# A nanobody against an anti-sigma factor antagonist

The target is an anti-sigma factor antagonist from an Omnitrophica bacterium, possibly a single domain of the full protein.

Target sequence: MSLDIKIIKKRDYVYSAELAGAIDGESYQQLEEELKEIIDEKTKAVILDMGRVDYISSIGIRVVVWAKKQLQKRNATFAMINLQPQIKKVFEMMKILPMVDIFSNMPEADKYIDQIIKDEIAKKNP

Starting nanobody (VHH): QVQLVESGGGLVQAEGSLRLSCLVSGDVFSVKSMGWYRQAPGKQREFVARISGEGSIKYADSVRGRFTISKDNSKKTLYLQMGSLQPEDTAVYYCRLLYEEAYWGQGTQVTVSS

A model of the two together, with the target as the first chain:
Amino acid sequence: MSLDIKIIKKRDYVYSAELAGAIDGESYQQLEEELKEIIDEKTKAVILDMGRVDYISSIGIRVVVWAKKQLQKRNATFAMINLQPQIKKVFEMMKILPMVDIFSNMPEADKYIDQIIKDEIAKKNP
Amino acid sequence: QVQLVESGGGLVQAEGSLRLSCLVSGDVFSVKSMGWYRQAPGKQREFVARISGEGSIKYADSVRGRFTISKDNSKKTLYLQMGSLQPEDTAVYYCRLLYEEAYWGQGTQVTVSS
């Protein structure tokens, strides 16, 4: 088993995906399909917990970028947390760090997402 | 407290058919989606089919036209009708339900002999 994926609904329209293992040519399809399942027109945020991900290949990076773009075009937030140092280095070498929102831990990501959702609600309910 | 129990797997000849069932037990309301994945030996689990809570259906390209997913809400049962089975469809088939989190059944073995 190269990748374990655990999807948790944190609250309405906010999901986390807790990953363990490798994101590679053997596992990327499962990740992509499980993310497709939680990304729809109502989704406000997806948090990808990378704390137990020890390897990512180029096709795995394509899934991450794809997920960011899917959420961005829906005005939704894609956040990543707990990147191991070697994974962060791969992101740096592939020049994708500026394209993604990375946080040290879940509380920091939650705070950012909560503020975005709060601002959006205030605009809709003047 | 959500449990998924698959049934209907078995041994079948190539070009044959099987119907898988998945009984959902526990207090489950307004599921986001229900579906099937499969895992061949030594391979990562892969998507087969799903029905969203709003009723939209998606299939993996490898099974489109051969498999049909359906559900019976009164029986709390998800089905996968598999036709035109090939040896490469041999796998353990898992029922999946996305609710507050993703739930999986124990799996049912499908073996397609040539």

The site on the target combines an acidic helical face (Q30, E33, E34, K36, E37, I38), strand residues (L3, I7, I8, K9, Y15) and loop residues (M1, S2, E26, S27, D40). Both chains are numbered sequentially, without an antibody numbering scheme.

Every structure here is predicted, and every effect is computed from the modelled interface, not measured. Each mutant is compared with the parent sequence, meaning the best design up to that point.

## E101→R

Binder E101, in CDR3, only grazes target K6, I7 and I8. With arginine here, predicted affinity is much lower, and the mutant has no reliable placement on the target. The faint original contacts do not explain so large an effect.

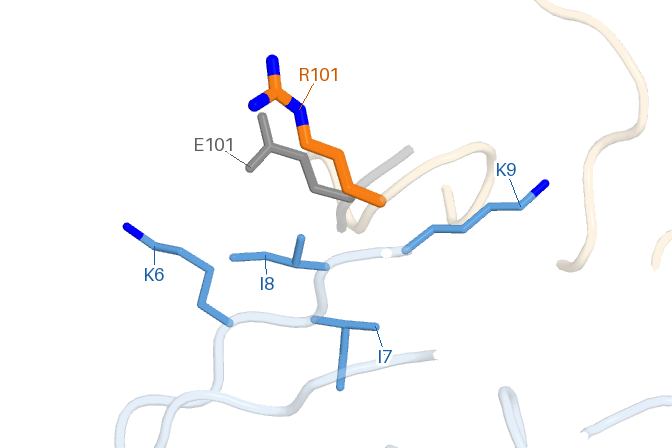
E101→R beside target K6, I7, I8 and K9, with the old side chain gray, the new one orange and target residues blue. Here and below, any dashes link polar atoms that lie close in one sampled model; the discussion ignores those that don't recur across predictions.

## S56→E

S56, in the binder's CDR2, has no lasting contact with the target. The calculation is essentially indifferent to glutamate, and the parent sequence stays. E56 also makes no steady contact, which probably explains the tolerance, although binder Q44 loses its packing against target E26.

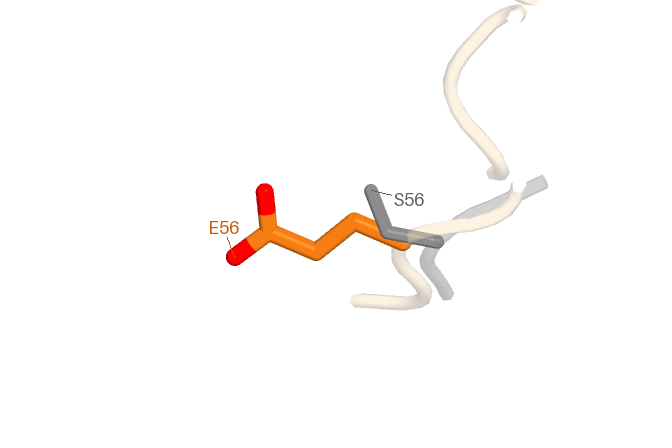
S56→E, with no target residue near enough to draw.

## S52→T

Binder S52 is another CDR2 residue without a stable target contact. On substitution with threonine, the modelled interface deteriorates sharply and no dependable binding mode remains. The contacts offer no reason for this.

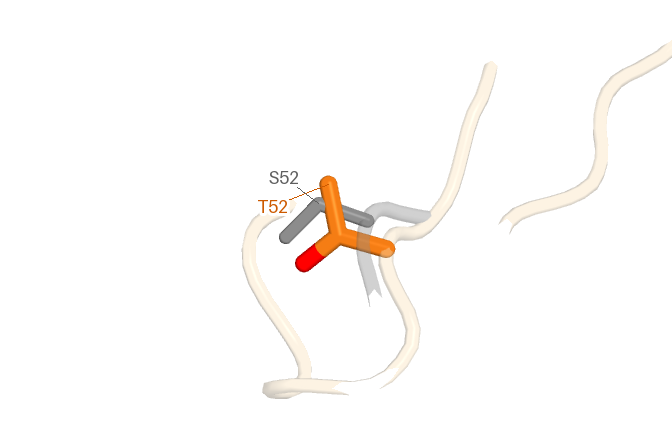
S52→T laid onto the parent's pose, with no target residue in range.

## R50→D and R96→E

Binder R50, in CDR2, forms a salt bridge with target E33 and rests against E37. R96, in CDR3, packs against target E34 and forms salt bridges with E34 and E37. Reversing both charges is strongly disfavored by the calculation, leaving no credible pose. Two carboxylates facing an acidic helix would likely replace attraction with repulsion.

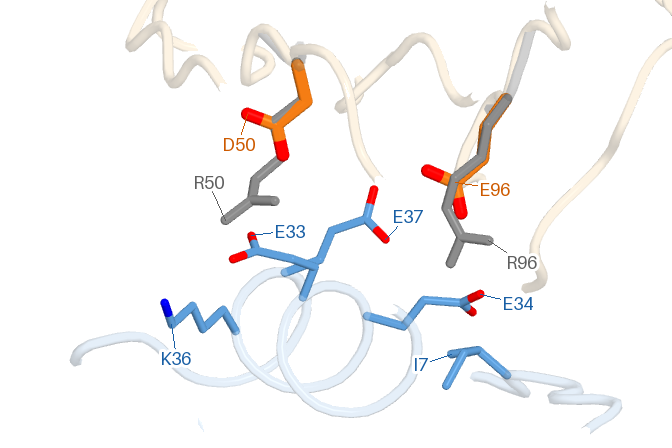
R50→D and R96→E laid onto the parent's pose, with target I7, E33, E34, K36 and E37.

## R96→G

This mutant removes only the binder side chain that pairs with target E34 and E37. Predicted affinity is far lower, and the complex is no longer modelled with confidence. The two salt bridges are probably central, though glycine may also loosen the base of CDR3.

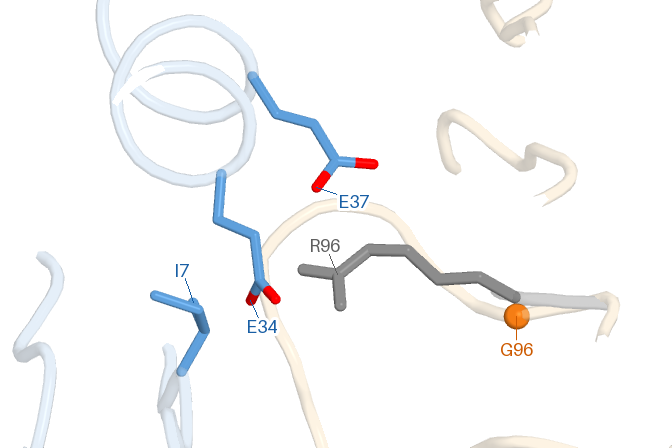
R96→G superposed on the parent's pose, near target I7, E34 and E37.

## R50→T and L98→I

Binder R50 pairs with target E33, while L98, in CDR3, lies against target I7 and E37. With both substituted, the modelled interface deteriorates severely and the placement becomes uncertain. Threonine lacks arginine's charge and reach, and isoleucine branches closer to the backbone than leucine. Either change could be responsible.

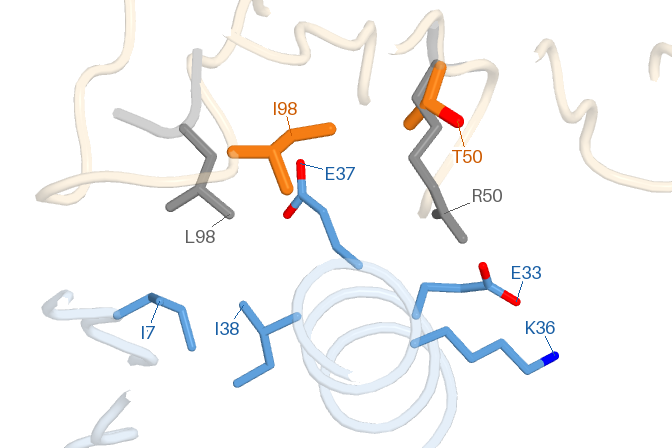
R50→T and L98→I on the parent's pose, with target I7, E33, K36, E37 and I38.

## E100→A

Binder E100, in CDR3, makes a backbone-to-backbone hydrogen bond with target K9. Alanine is heavily disfavored by the calculation and yields no trustworthy pose. Since alanine could make the same bond, that contact does not account for the result. The glutamate side chain may help shape the loop or complement nearby target lysines.

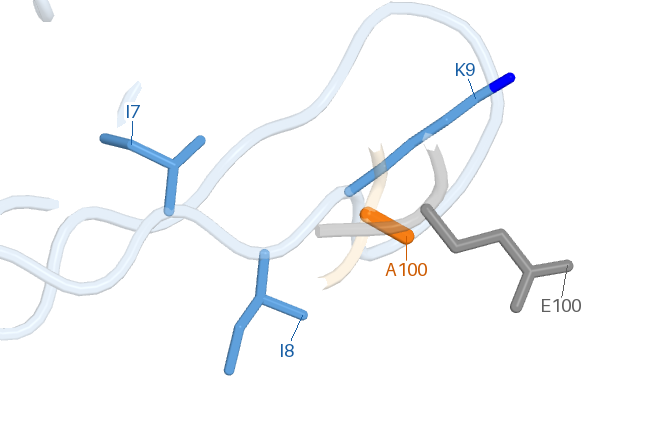
E100→A laid onto the parent's pose, beside target I7, I8 and K9.

## L98→Y

Here the binder leucine that packs against target I7 and E37 is substituted on its own. Tyrosine gives much lower predicted affinity, without a settled binding mode. Its large, rigid ring may not fit the space between the target's strand and helix.

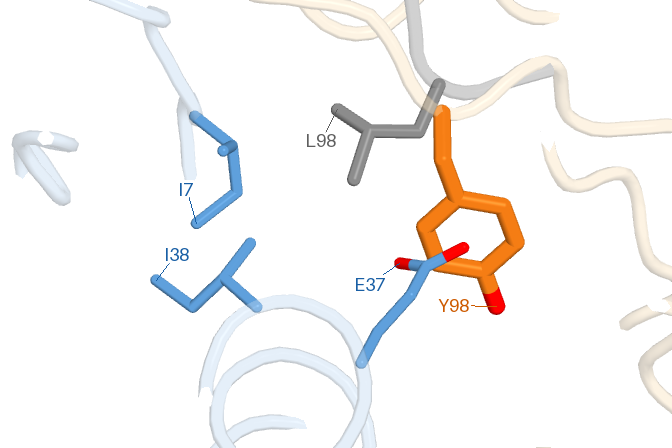
L98→Y on the parent's pose, among target I7, E37 and I38.

## R50→E and A102→L

Binder R50 supplies a salt bridge to target E33, and A102, in CDR3, shares a backbone hydrogen bond with target I7. The modelled interface deteriorates drastically, and no convincing complex emerges. Glutamate would plausibly repel E33 and E37, while leucine might crowd the strand pairing, but the effects cannot be separated.

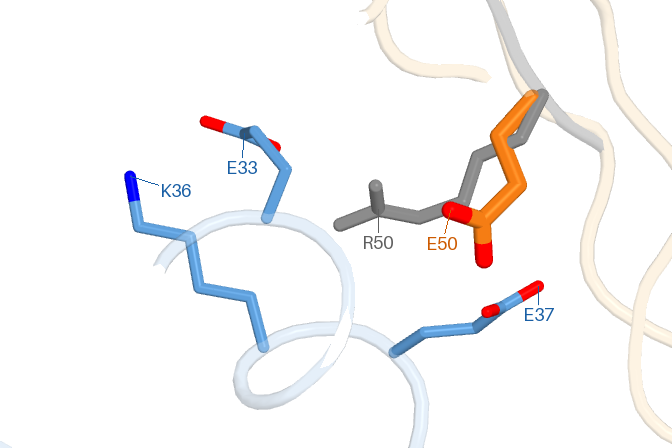
R50→E laid onto the parent's pose, with target E33, K36 and E37.

## S33→Y and L98→R

Binder S33, in CDR1, packs against target E37 and hydrogen-bonds to it. L98 touches the same glutamate and target I7. The pair of substitutions is strongly disfavored by the calculation, which cannot place the mutant reliably. Both add bulk around E37, so crowding may outweigh any benefit from another positive charge.

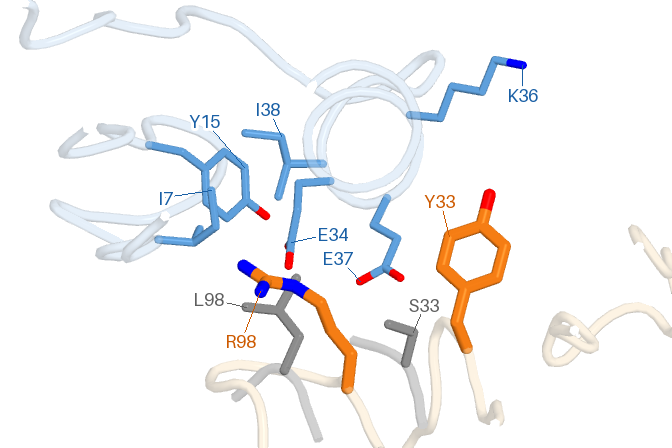
S33→Y and L98→R with target I7, Y15, E34, K36, E37 and I38.

## K32→W and S33→D

In CDR1, binder K32 lies against target I38 and forms a salt bridge with D40, while S33 hydrogen-bonds to target E37. Predicted affinity is far lower for this mutant, and its pose is unresolved. Tryptophan cannot keep the salt bridge and aspartate would put a negative charge beside E37, so both may contribute.

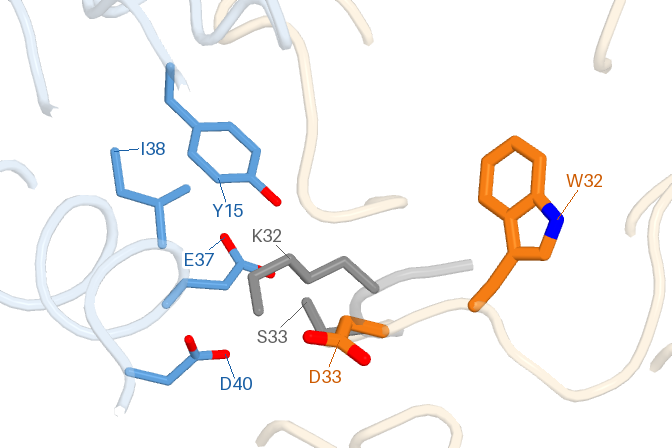
K32→W and S33→D on the parent's pose, near target Y15, E37, I38 and D40.

## F29→S

Binder F29, in CDR1, has no persistent contact with the target. With serine in its place, the modelled interface improves, and this mutant becomes the parent sequence. S29 makes no steady contact either, so any benefit is presumably indirect, perhaps through the conformation of CDR1.

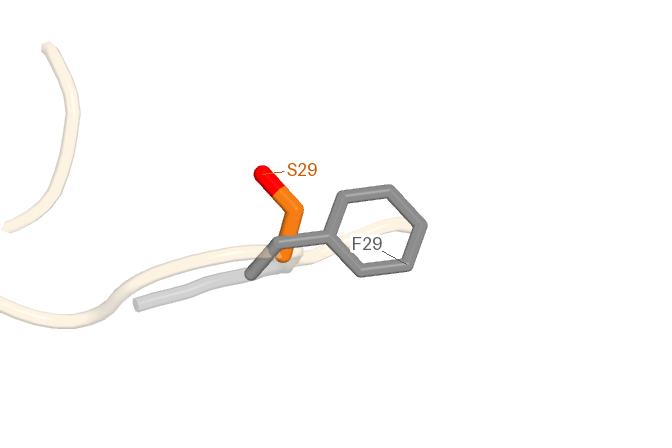
F29→S, with no target residue close enough to show.

## R50→Q and Y99→F

In the new parent sequence, binder R50 hydrogen-bonds to the backbone of target E33, as well as forming the salt bridge and packing against E37. Y99, in CDR3, just brushes target K9. The mutant has much lower predicted affinity and no dependable pose. Glutamine is polar but cannot form a salt bridge, a likely cause, although loss of the tyrosine hydroxyl may also matter.

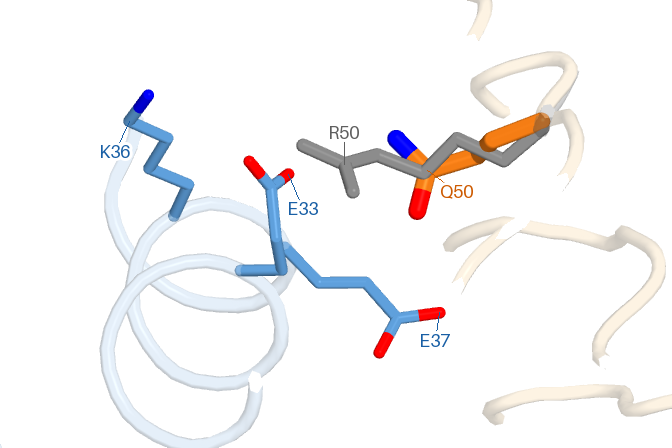
R50→Q beside target E33, K36 and E37.

## R50→P and E100→D

Binder R50 engages target E33 and E37, and the backbone of E100 bonds to target K9. This combination is heavily disfavored by the calculation, with no reliable complex. Proline removes the charge and could distort the nanobody's strand. Aspartate keeps its charge on a shorter side chain, and its own effect is unknown.

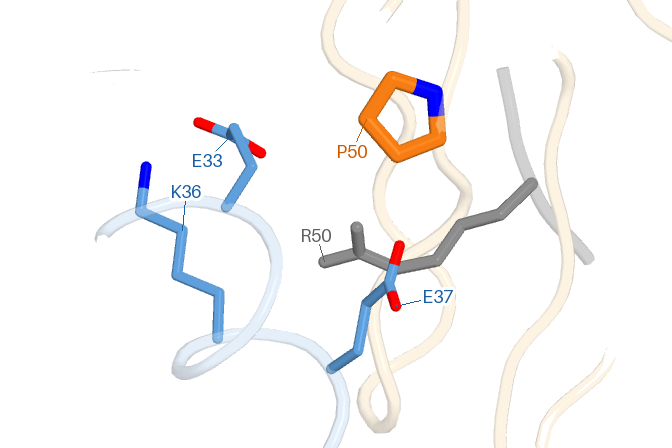
R50→P with target E33, K36 and E37.

## K32→L and K58→Y

Binder K32 now packs against target Y15 and I38 and pairs with D40. K58, in CDR2, forms a salt bridge with target E33 but sits near the like-charged K36. The modelled interface deteriorates, though less than in mutants that lose their pose, and the parent sequence is kept.

L32 retains only the packing on Y15, Y58 has no steady contact, and binder R96 gains packing against target E37. Losing two salt bridges probably costs more than is gained by easing the repulsion from K36.

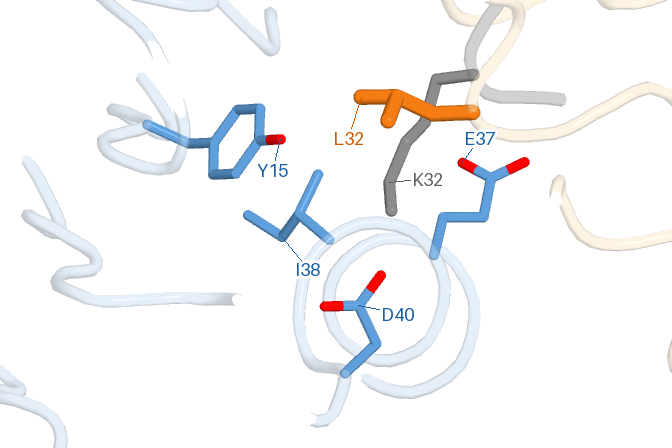
K32→L among target Y15, E37, I38 and D40.

## S52→T and E101→R

Two earlier substitutions return together, now in the parent sequence carrying S29. Binder S52 has no steady contact, and E101 only skims target K6 and I7. Predicted affinity is higher, and both substitutions are carried forward.

R101 packs against target I8, plausibly through the aliphatic part of its side chain, while T52 remains without a stable contact. Neither can be credited alone. Each was strongly disfavored in the starting sequence, so the gain may depend on their pairing or on S29, and the contacts do not explain the reversal.

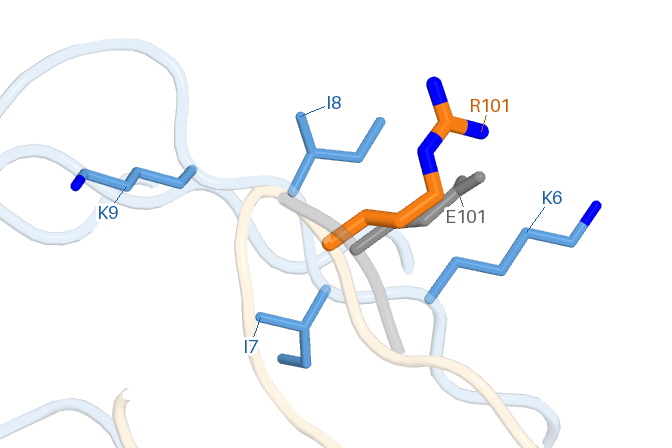
E101→R beside target K6, I7, I8 and K9.

## R50→D and R96→T

Binder R50 and R96 still provide salt bridges to target E33, E34 and E37. Substituting both makes the modelled interface deteriorate sharply, with no credible pose left. The mutant loses two positive charges and gains a negative one opposite the acidic helix, which the earlier gains apparently cannot offset.

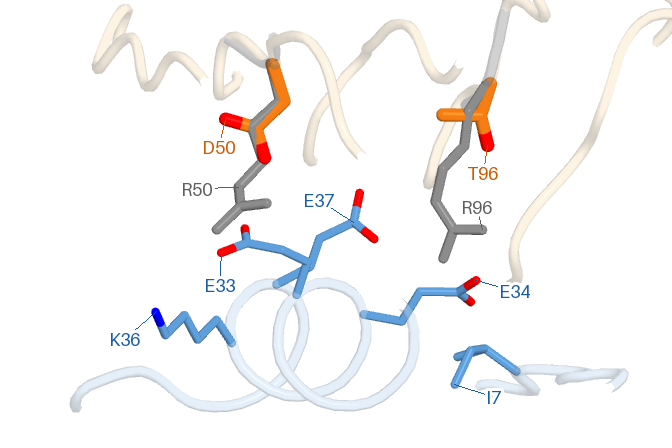
R50→D and R96→T laid onto the parent's pose, with target I7, E33, E34, K36 and E37.

## The resulting design

The best design carries F29→S, S52→T and E101→R. It is strongly favored by the calculation over the starting nanobody, although its predicted interface is only moderately confident.

Final sequence: QVQLVESGGGLVQAEGSLRLSCLVSGDVSSVKSMGWYRQAPGKQREFVARITGEGSIKYADSVRGRFTISKDNSKKTLYLQMGSLQPEDTAVYYCRLLYERAYWGQGTQVTVSS

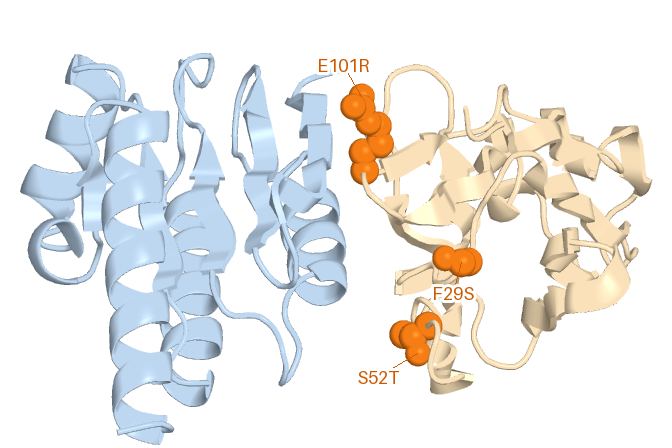
The final complex, with the target pale blue, the binder pale orange and side chains that differ from the start as orange spheres.

## What this target wants from a binder

The predictions favor long, positively charged side chains facing the target's acidic residues: binder R96 against E34 and E37, R50 and K58 against E33, and K32 against D40. The evidence is most direct for R96, which was substituted alone. Every mutant at position 50 is strongly disfavored, but each carries a second substitution.

Around target E37, the models favor modest size, with a small hydrogen-bonding serine at binder position 33 and a leucine at 98 that also reaches target I7. CDR3 holds the target strand through backbone bonds from E100 to K9 and from A102 to I7, with glutamate preferred over alanine at 100. In the framework, Q44 hydrogen-bonds to target L3 and Q30, and F47 packs against E33, though neither was varied.

The predictions argue against acidic or neutral replacements for the basic residues, and against bulky side chains around target E37. They favor S29 away from the interface, and favor T52 and R101 only together in that background, so these two should not be assumed to help individually.